Side chains at the interface of a minibinder and a Nudix hydrolase domain

The starting design was a helical minibinder of 93 residues, modelled against a loop-rich surface of a Nudix hydrolase domain-containing protein. All structures and outcomes here were computed rather than measured, with each effect judged by comparing predicted interfaces.

Target sequence: MKHSAGLLLFRHTDLGLEVLLGHMGGPFFTRRDAGAWTVPKGEYDPEEPAWDAARREFQEELGLEPPDGEAVPLGEVRQTNGKIVTAWAVEADLDPATIDPGTFRMEWPPKSGQIQEFPELDRVEWFGLDRARTVIVKAQAAFLDRLAEHST

Starting binder sequence: SFLEEVMKLLKEAKKLYEKAKKSKNRKASRKEAEELAEKILDLLRRNVPAIYEELKDKIKNKVKKTKDVAEIFDYFIAVLESLAFLMKRPERR

A model of the two together, with the target as the first chain:
Amino acid sequence: MKHSAGLLLFRHTDLGLEVLLGHMGGPFFTRRDAGAWTVPKGEYDPEEPAWDAARREFQEELGLEPPDGEAVPLGEVRQTNGKIVTAWAVEADLDPATIDPGTFRMEWPPKSGQIQEFPELDRVEWFGLDRARTVIVKAQAAFLDRLAEHST
Amino acid sequence: SFLEEVMKLLKEAKKLYEKAKKSKNRKASRKEAEELAEKILDLLRRNVPAIYEELKDKIKNKVKKTKDVAEIFDYFIAVLESLAFLMKRPERR
Repeated sequence: MKHSAGLLLFRHTDLGLEVLLGHMGGPFFTRRDAGAWTVPKGEYDPEEPAWDAARREFQEELGLEPPDGEAVPLGEVRQTNGKIVTAWAVEADLDPATIDPGTFRMEWPPKSGQIQEFPELDRVEWFGLDRARTVIVKAQAAFLDRLAEHST
Repeated sequence: SFLEEVMKLLKEAKKLYEKAKKSKNRKASRKEAEELAEKILDLLRRNVPAIYEELKDKIKNKVKKTKDVAEIFDYFIAVLESLAFLMKRPERR
């Protein structure tokens, strides 16, 4: 079974609770919002503690040191491919313009011989919870509900 | 769902690829390629207009200009596998 771990950054503003999501890069997601935004996360091996993996993957995907704020465990969700995603919420602030994303490579267009490099996450953005629910990867929406319950 | 339609057409493309390899130079195989191209173009136009605009002429030209029909289906497989890969990335990361 495959496991991923991630960090859901959150902050309190005068307009309410906001969370930081990353927009998936590549040709499929370029002009999409619904289902195109994810908690920064990545796969890890069983020997690595999930918390350590969540912080490591945050740095790999965003190019920034993971924040040191208080962590709230959000538990697990199961994605449609059977992968288990574990997340922590961390209270922090972050300037989206400062990311330096990791990349992936693929042949695109198909059969073109052109290998293109795309950012894993091409941008990050702060969302209020209502808007976040409309754009987040479907299975991950449970993390938003759990954060909201904890913050009441 | 869009992914289910992509996977359905991928299975069809793989089946037609194997059929075309066994039955070279049949006019029926080219008609099947033309029909599958229309299905792929419609799927792209409805779900991913930006990719449709990027690939529509490449798909049409592949069907029109390629003599070996099996090669046309191999190209469709690559298109559909690339789409599936990109759509599944949130699930696989």

The binder's third and fourth helices made most of the contacts. Its L86 lay among the target's P27, F28, F104, M106 and W108, a largely nonpolar patch that binder residues I51, E54, L55 and F85 also reached. Binder D74 and R89 formed salt bridges with target K111 and E120, respectively, and the binder's last residues hydrogen-bonded through their backbone to target S4, K41, N81 and K83. Each new design was made from the best one so far, called the reference, and compared with it.

With I51L/L55W/F85V/R89E, the binder was predicted to bind far less readily. In the reference, binder I51 and L55 both leaned on target W108, F85 lay against target M106, and R89 paired with target E120. No reliable placement emerged for the new design. Glutamate at 89 could have repelled E120, and tryptophan at 55 could have crowded W108, but neither effect was tested separately.

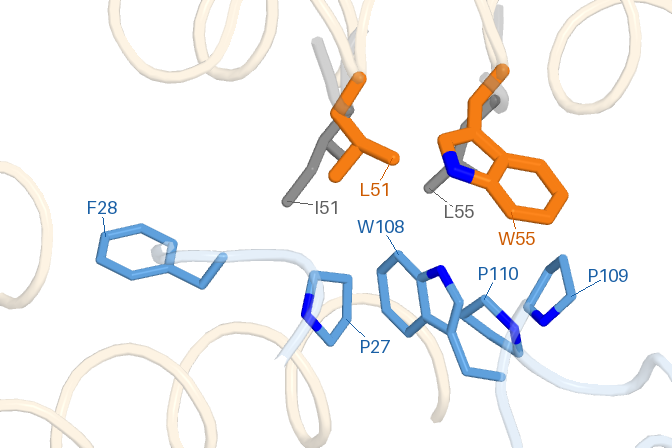
L55W and I51L near target P27, F28, W108 and P110, with old side chains gray, new ones orange and target residues blue. The close-ups each come from a single predicted structure, whose polar contacts are dashed; the text goes by what most predictions agree on, which may be fewer bonds.

E91L appeared to matter little for predicted binding. The glutamate, near the end of the binder's fourth helix, had hydrogen-bonded to target T80 and, through its backbone, to N81. Leucine lost those bonds but still touched N81 and gained a backbone hydrogen bond to target K83. The exchange seemed roughly even, and the starting design remained the reference.

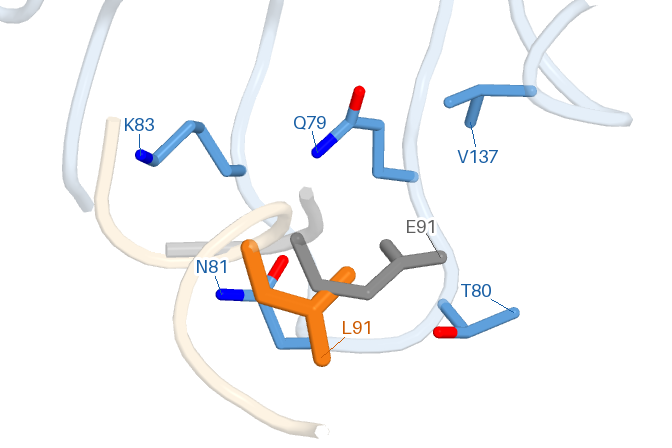
E91L beside target T80, N81 and K83.

In the model, R92K left the binder about as good at binding as before, and it was not kept. Arginine and lysine both made a backbone hydrogen bond to target K83. A main-chain bond can survive a change of side chain, and this substitution also preserved the positive charge.

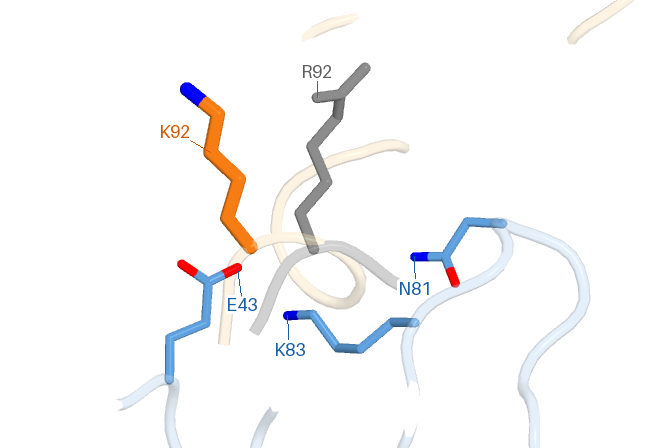
R92K with target E43, N81 and K83.

The binder bearing E54W/A78Y/V79A/E91D fell far below the reference in the prediction and had no dependable pose. Binder E54 had hydrogen-bonded to target W108, A78 and V79 had rested against target K111 and P110, and E91 had bonded to target T80. Adding large rings while shrinking the valine may have spoiled the fit along the target's W108 loop, although the shorter acid at 91 could also have contributed.

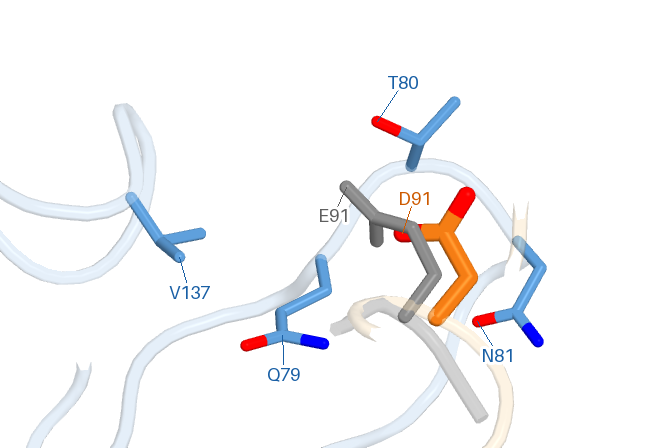
E91D near target Q79, T80 and N81.

Consider next R92Y, which left predicted binding about the same. Tyrosine gave up the backbone bond to target K83 and lay against the rings of target F28 and F29. Elsewhere, binder L83 reached F28 and P90 reached target E43, but L86 lost target W108 and E91 came near the like charge of target E61. Gains and losses plausibly cancelled, and the reference stood.

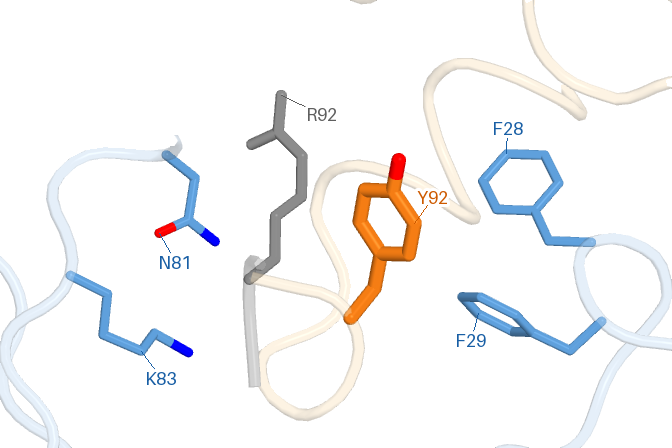
R92Y with target F28, F29, N81 and K83.

Carrying E54D/L55V, the binder was expected to bind less readily. Both substitutions shortened side chains on its third helix. Aspartate kept the hydrogen bond to target W108 but no longer lay against the ring, while valine lost W108 and only grazed target P110. Binder K58 also lost target P109. This suggested that the loop needed side chains long enough to cover it, beyond supplying a hydrogen bond.

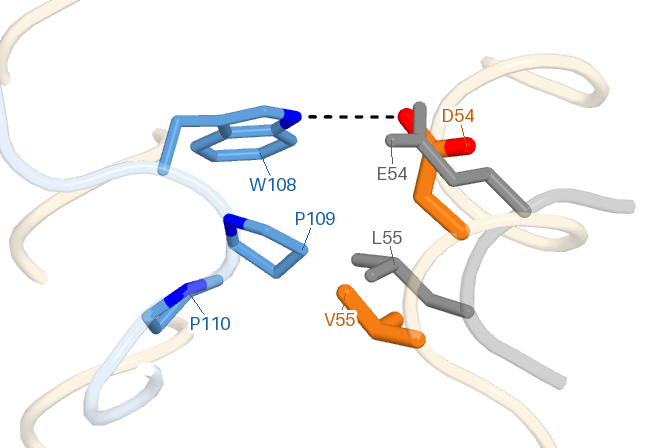
E54D and L55V beside target W108, P109 and P110.

N47S/A78L/R89K/E91T appeared highly detrimental to modelled binding. In the reference, binder N47 made a backbone hydrogen bond to target R32, while A78, R89 and E91 met target K111, E120 and T80, respectively. The new design could not be placed with confidence, even though position 89 stayed positive, so its contacts offered no explanation.

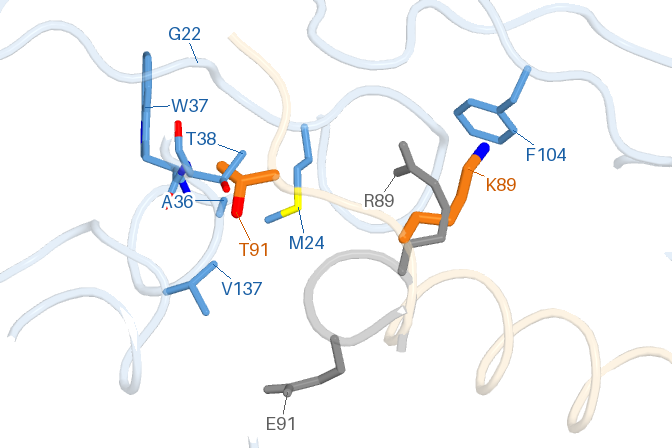
E91T and R89K with target M24, W37, F104 and V137.

In the model, F85M/R89Q left the binder far worse at binding. Methionine still touched target M106, as the phenylalanine had, and glutamine still touched target F104, but the salt bridge to target E120 disappeared. A new main-chain hydrogen bond between binder R93 and target G42 did not compensate. The lost charge pair was a plausible cause, though the loss of a rigid ring at 85 could not be separated from it.

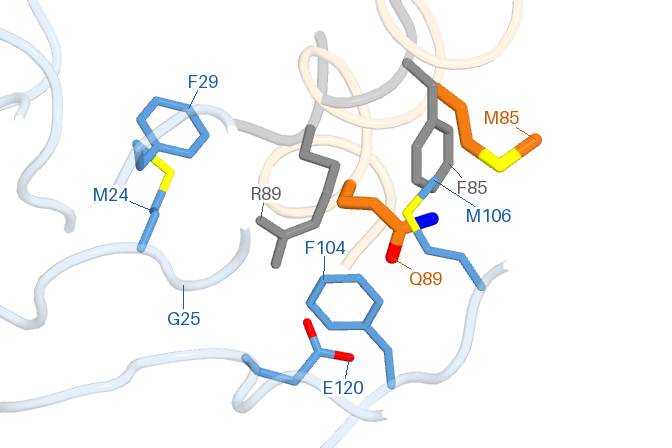
R89Q and F85M near target F104, M106 and E120.

The design with I51E/V79E/L86F/E91L was computed to underperform the reference by a wide margin, and its position on the target was uncertain. Binder I51 and V79 had covered nonpolar target residues, including F28 and P110, where a glutamate would shed water without finding a countercharge. Phenylalanine may also have been too bulky for the space that L86 filled. Only E91L had been tried alone, with little effect.

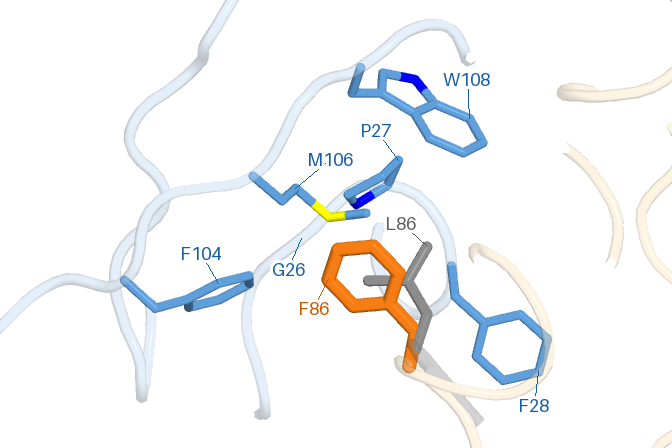
L86F among target P27, F28, F104, M106 and W108.

Now take E91L/R93M, which helped predicted binding. The binder's terminal arginine had formed salt bridges with target E61 and E120. Methionine gave these up, settled against target M24 and L121, kept the backbone bonds to target S4 and K41, and added one to K83. Binder L91 behaved as it had alone, when it made little difference, so the gain probably came from R93M, whose flexible nonpolar chain seemed to fit this spot. This design became the reference.

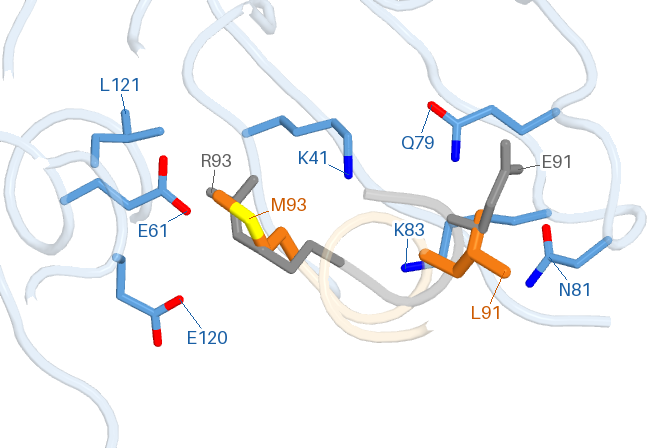
R93M and E91L with target K41, E61, N81, K83, E120 and L121.

Given I51F/D74N/A78E/V79N, the binder was predicted to engage the target far less readily, with no trustworthy pose. D74N removed the charge that had paired with target K111, and A78E altered another contact with that lysine. V79N made the partner of target P110 polar, while I51F added bulk where isoleucine had met target P27 and W108. Any of these could have contributed.

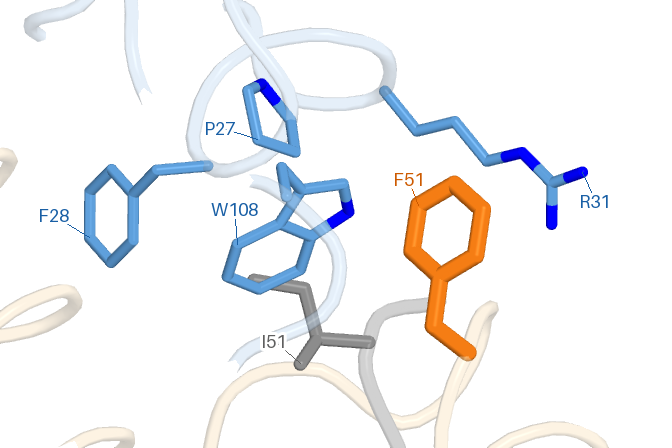
I51F near target P27, F28, R31 and W108.

F85I/M93L appeared detrimental to computed binding. Binder F85 had spanned target F104 and M106, whereas isoleucine reached only M106. Leucine at 93 merely brushed target K83, losing the methionine's backbone bonds and its contacts with target M24 and L121. Binder R89 also lost a hydrogen bond to the backbone of target G25. Being nonpolar was apparently not enough, and shape mattered at one or both positions.

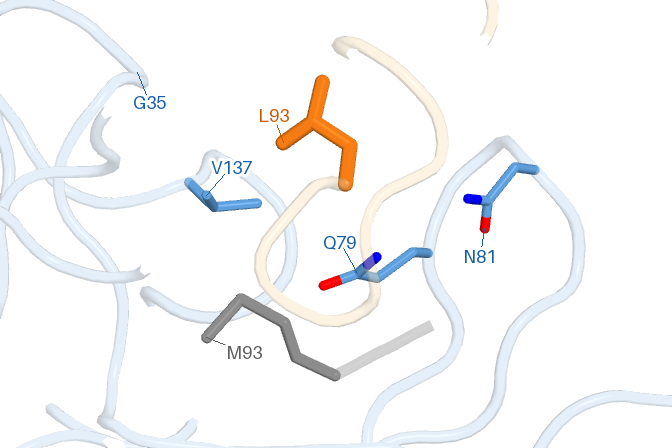
M93L with target G35, Q79, N81 and V137.

As modelled, D74Q/L86K/R89Y/M93W made the binder much worse at binding, and no credible complex emerged. The substitutions removed the charges that had paired with target K111 and E120, put a lysine where L86 had filled the nonpolar patch, and replaced the terminal methionine with a large ring system. Each was a plausible liability, but their shares remained unknown.

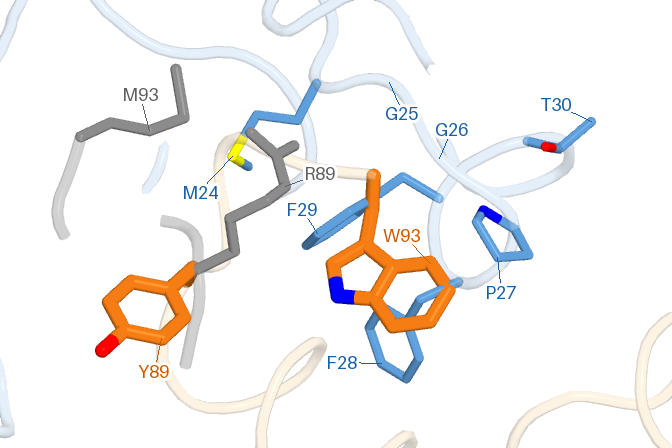
M93W and R89Y near target M24, G25, F28 and F29.

The binder bearing I51A outperformed the reference in the prediction. Isoleucine on the third helix had touched target P27 and W108, whereas alanine met target F28 in a shifted pose. Binder L44, L55 and L83 also gathered against F28, although F2 left it, L55 lost target P110 and E54 lost its hydrogen bond to W108. The smaller side chain may have let the helices settle around F28. I51A was carried forward in the new reference.

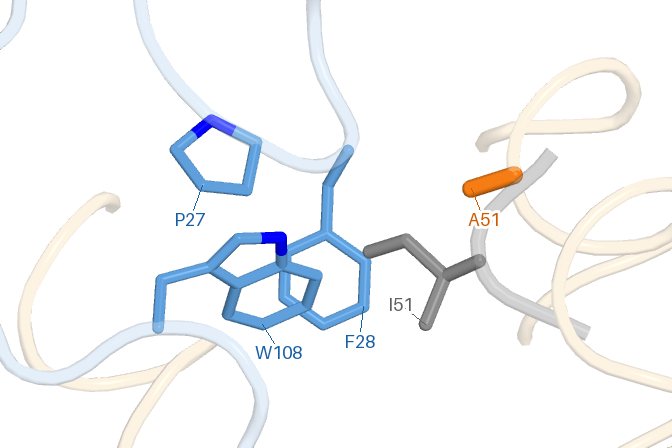
I51A beside target P27, F28 and W108.

Turn to S82T/R92K, which hurt predicted binding. Threonine kept the serine's contact with target W108 and added P110. In this reference, binder R92 lay against target M24 and hydrogen-bonded to the backbone of target G25 and E120, but lysine made only glancing contacts. The pose shifted, taking binder L44 and L55 off target F28. R92K had been harmless earlier, so either the arginine's new role mattered or threonine contributed to the loss.

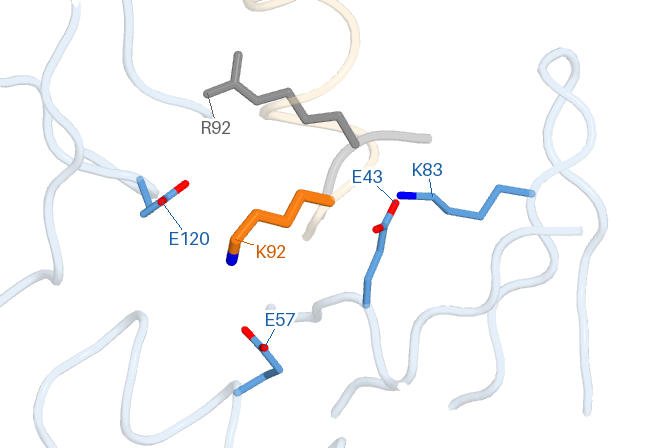
R92K with target E43, E57, K83 and E120.

With L83I/R89K/R92K/M93R, the binder was expected to bind far less readily. Its I83 still touched target F28, and K89 retained the salt bridge to target E120. Binder K92 traded the arginine's contacts for target E43, and R93 bonded through its backbone to target S4 and K41, where methionine had met N81 and K83. The pose again drew binder L44 and L55 off F28. These changes did not clearly explain so large a drop.

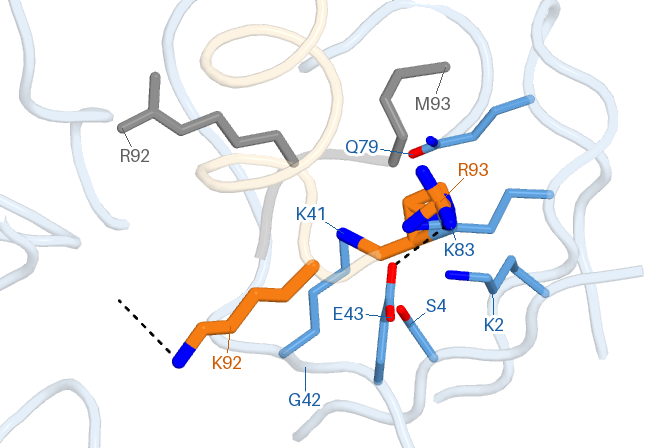
M93R and R92K near target S4, K41, E43 and K83.

V48S/K60I/V69P/P90A appeared beneficial to predicted binding. Serine in the binder's loop kept the valine's contact with target F28 and added a hydrogen bond to its backbone. Binder P90 had met target K41, E43 and K83, while alanine lay against F29. As the pose shifted, binder F2 and N47 replaced L44 and A51 against F28. Binder positions 60 and 69 had no lasting target contact before or after. No single substitution could be credited, and all four passed into the new reference.

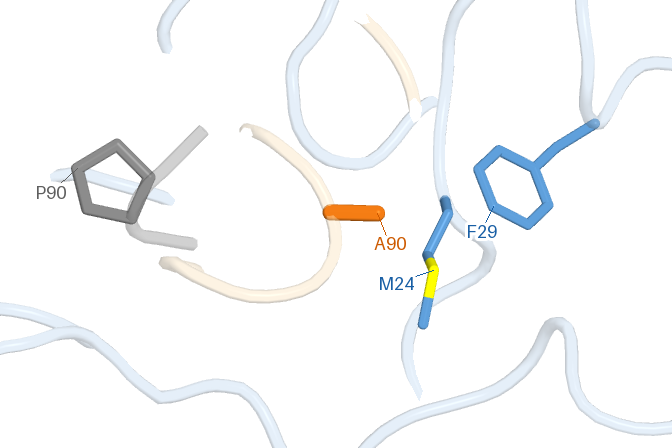
P90A beside target M24 and F29.

In the model, A78K left the binder neither clearly better nor worse at binding. Alanine on the fourth helix had touched target K111. Lysine kept that contact, reached target P110 and formed a salt bridge with target E107. The cost of desolvating and ordering a long charged side chain may have offset these gains, and the substitution was not kept.

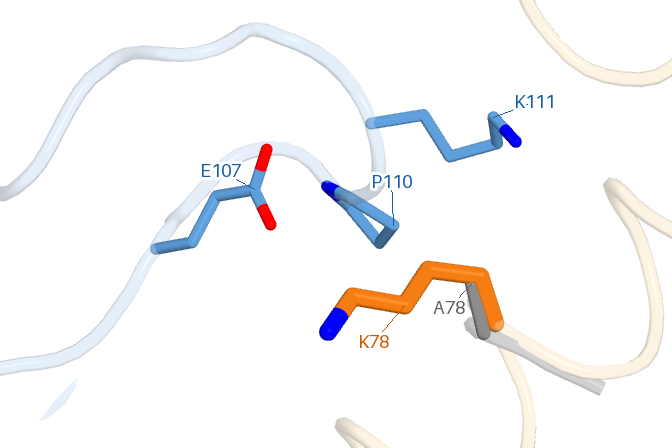
A78K with target E107, P110 and K111.

The best design overall carried V48S/I51A/K60I/V69P/P90A/E91L/R93M. It was predicted to bind far better than the starting design, and its interface was modelled with confidence.

Final binder sequence: SFLEEVMKLLKEAKKLYEKAKKSKNRKASRKEAEELAEKILDLLRRNSPAAYEELKDKIINKVKKTKDPAEIFDYFIAVLESLAFLMKRALRM

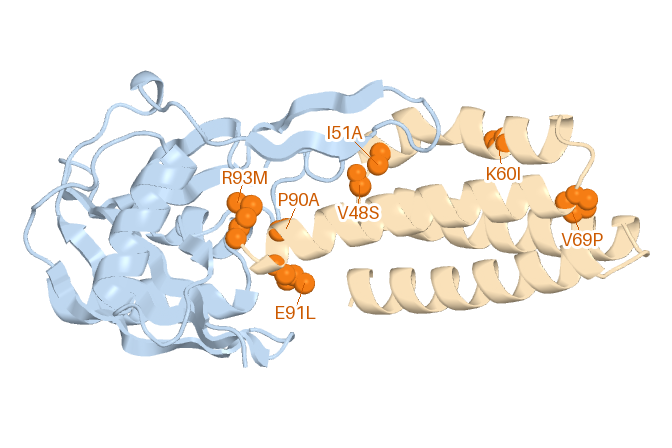
The whole final complex, with the target pale blue, the binder pale orange and side chains that differ from the start as orange spheres.

The predictions favored a binder that covered the target's P27, F28, F104, M106 and W108 with well-fitted nonpolar side chains. Binder L86 sat at the center, supported by F85, M87 and L55, with V79 against target P110. Around them, binder E54 hydrogen-bonded to target W108, D74 paired with target K111, and R89 paired with target E120. Every design that replaced L86 or R89 fared far worse, although neither was changed alone.

The predictions also favored a small alanine at binder position 51, methionine at 93 and, as part of a group, serine at 48 and alanine at 90. Positions 91 and 92 bonded to target K83 through their backbone and, like 78, tolerated the single substitutions tried, though arginine remained the safer choice at 92. They disfavored designs that put new charges or larger rings against the nonpolar patch, shortened the side chains at 54 and 55, or gave up the ring at 85 or the arginine at 89.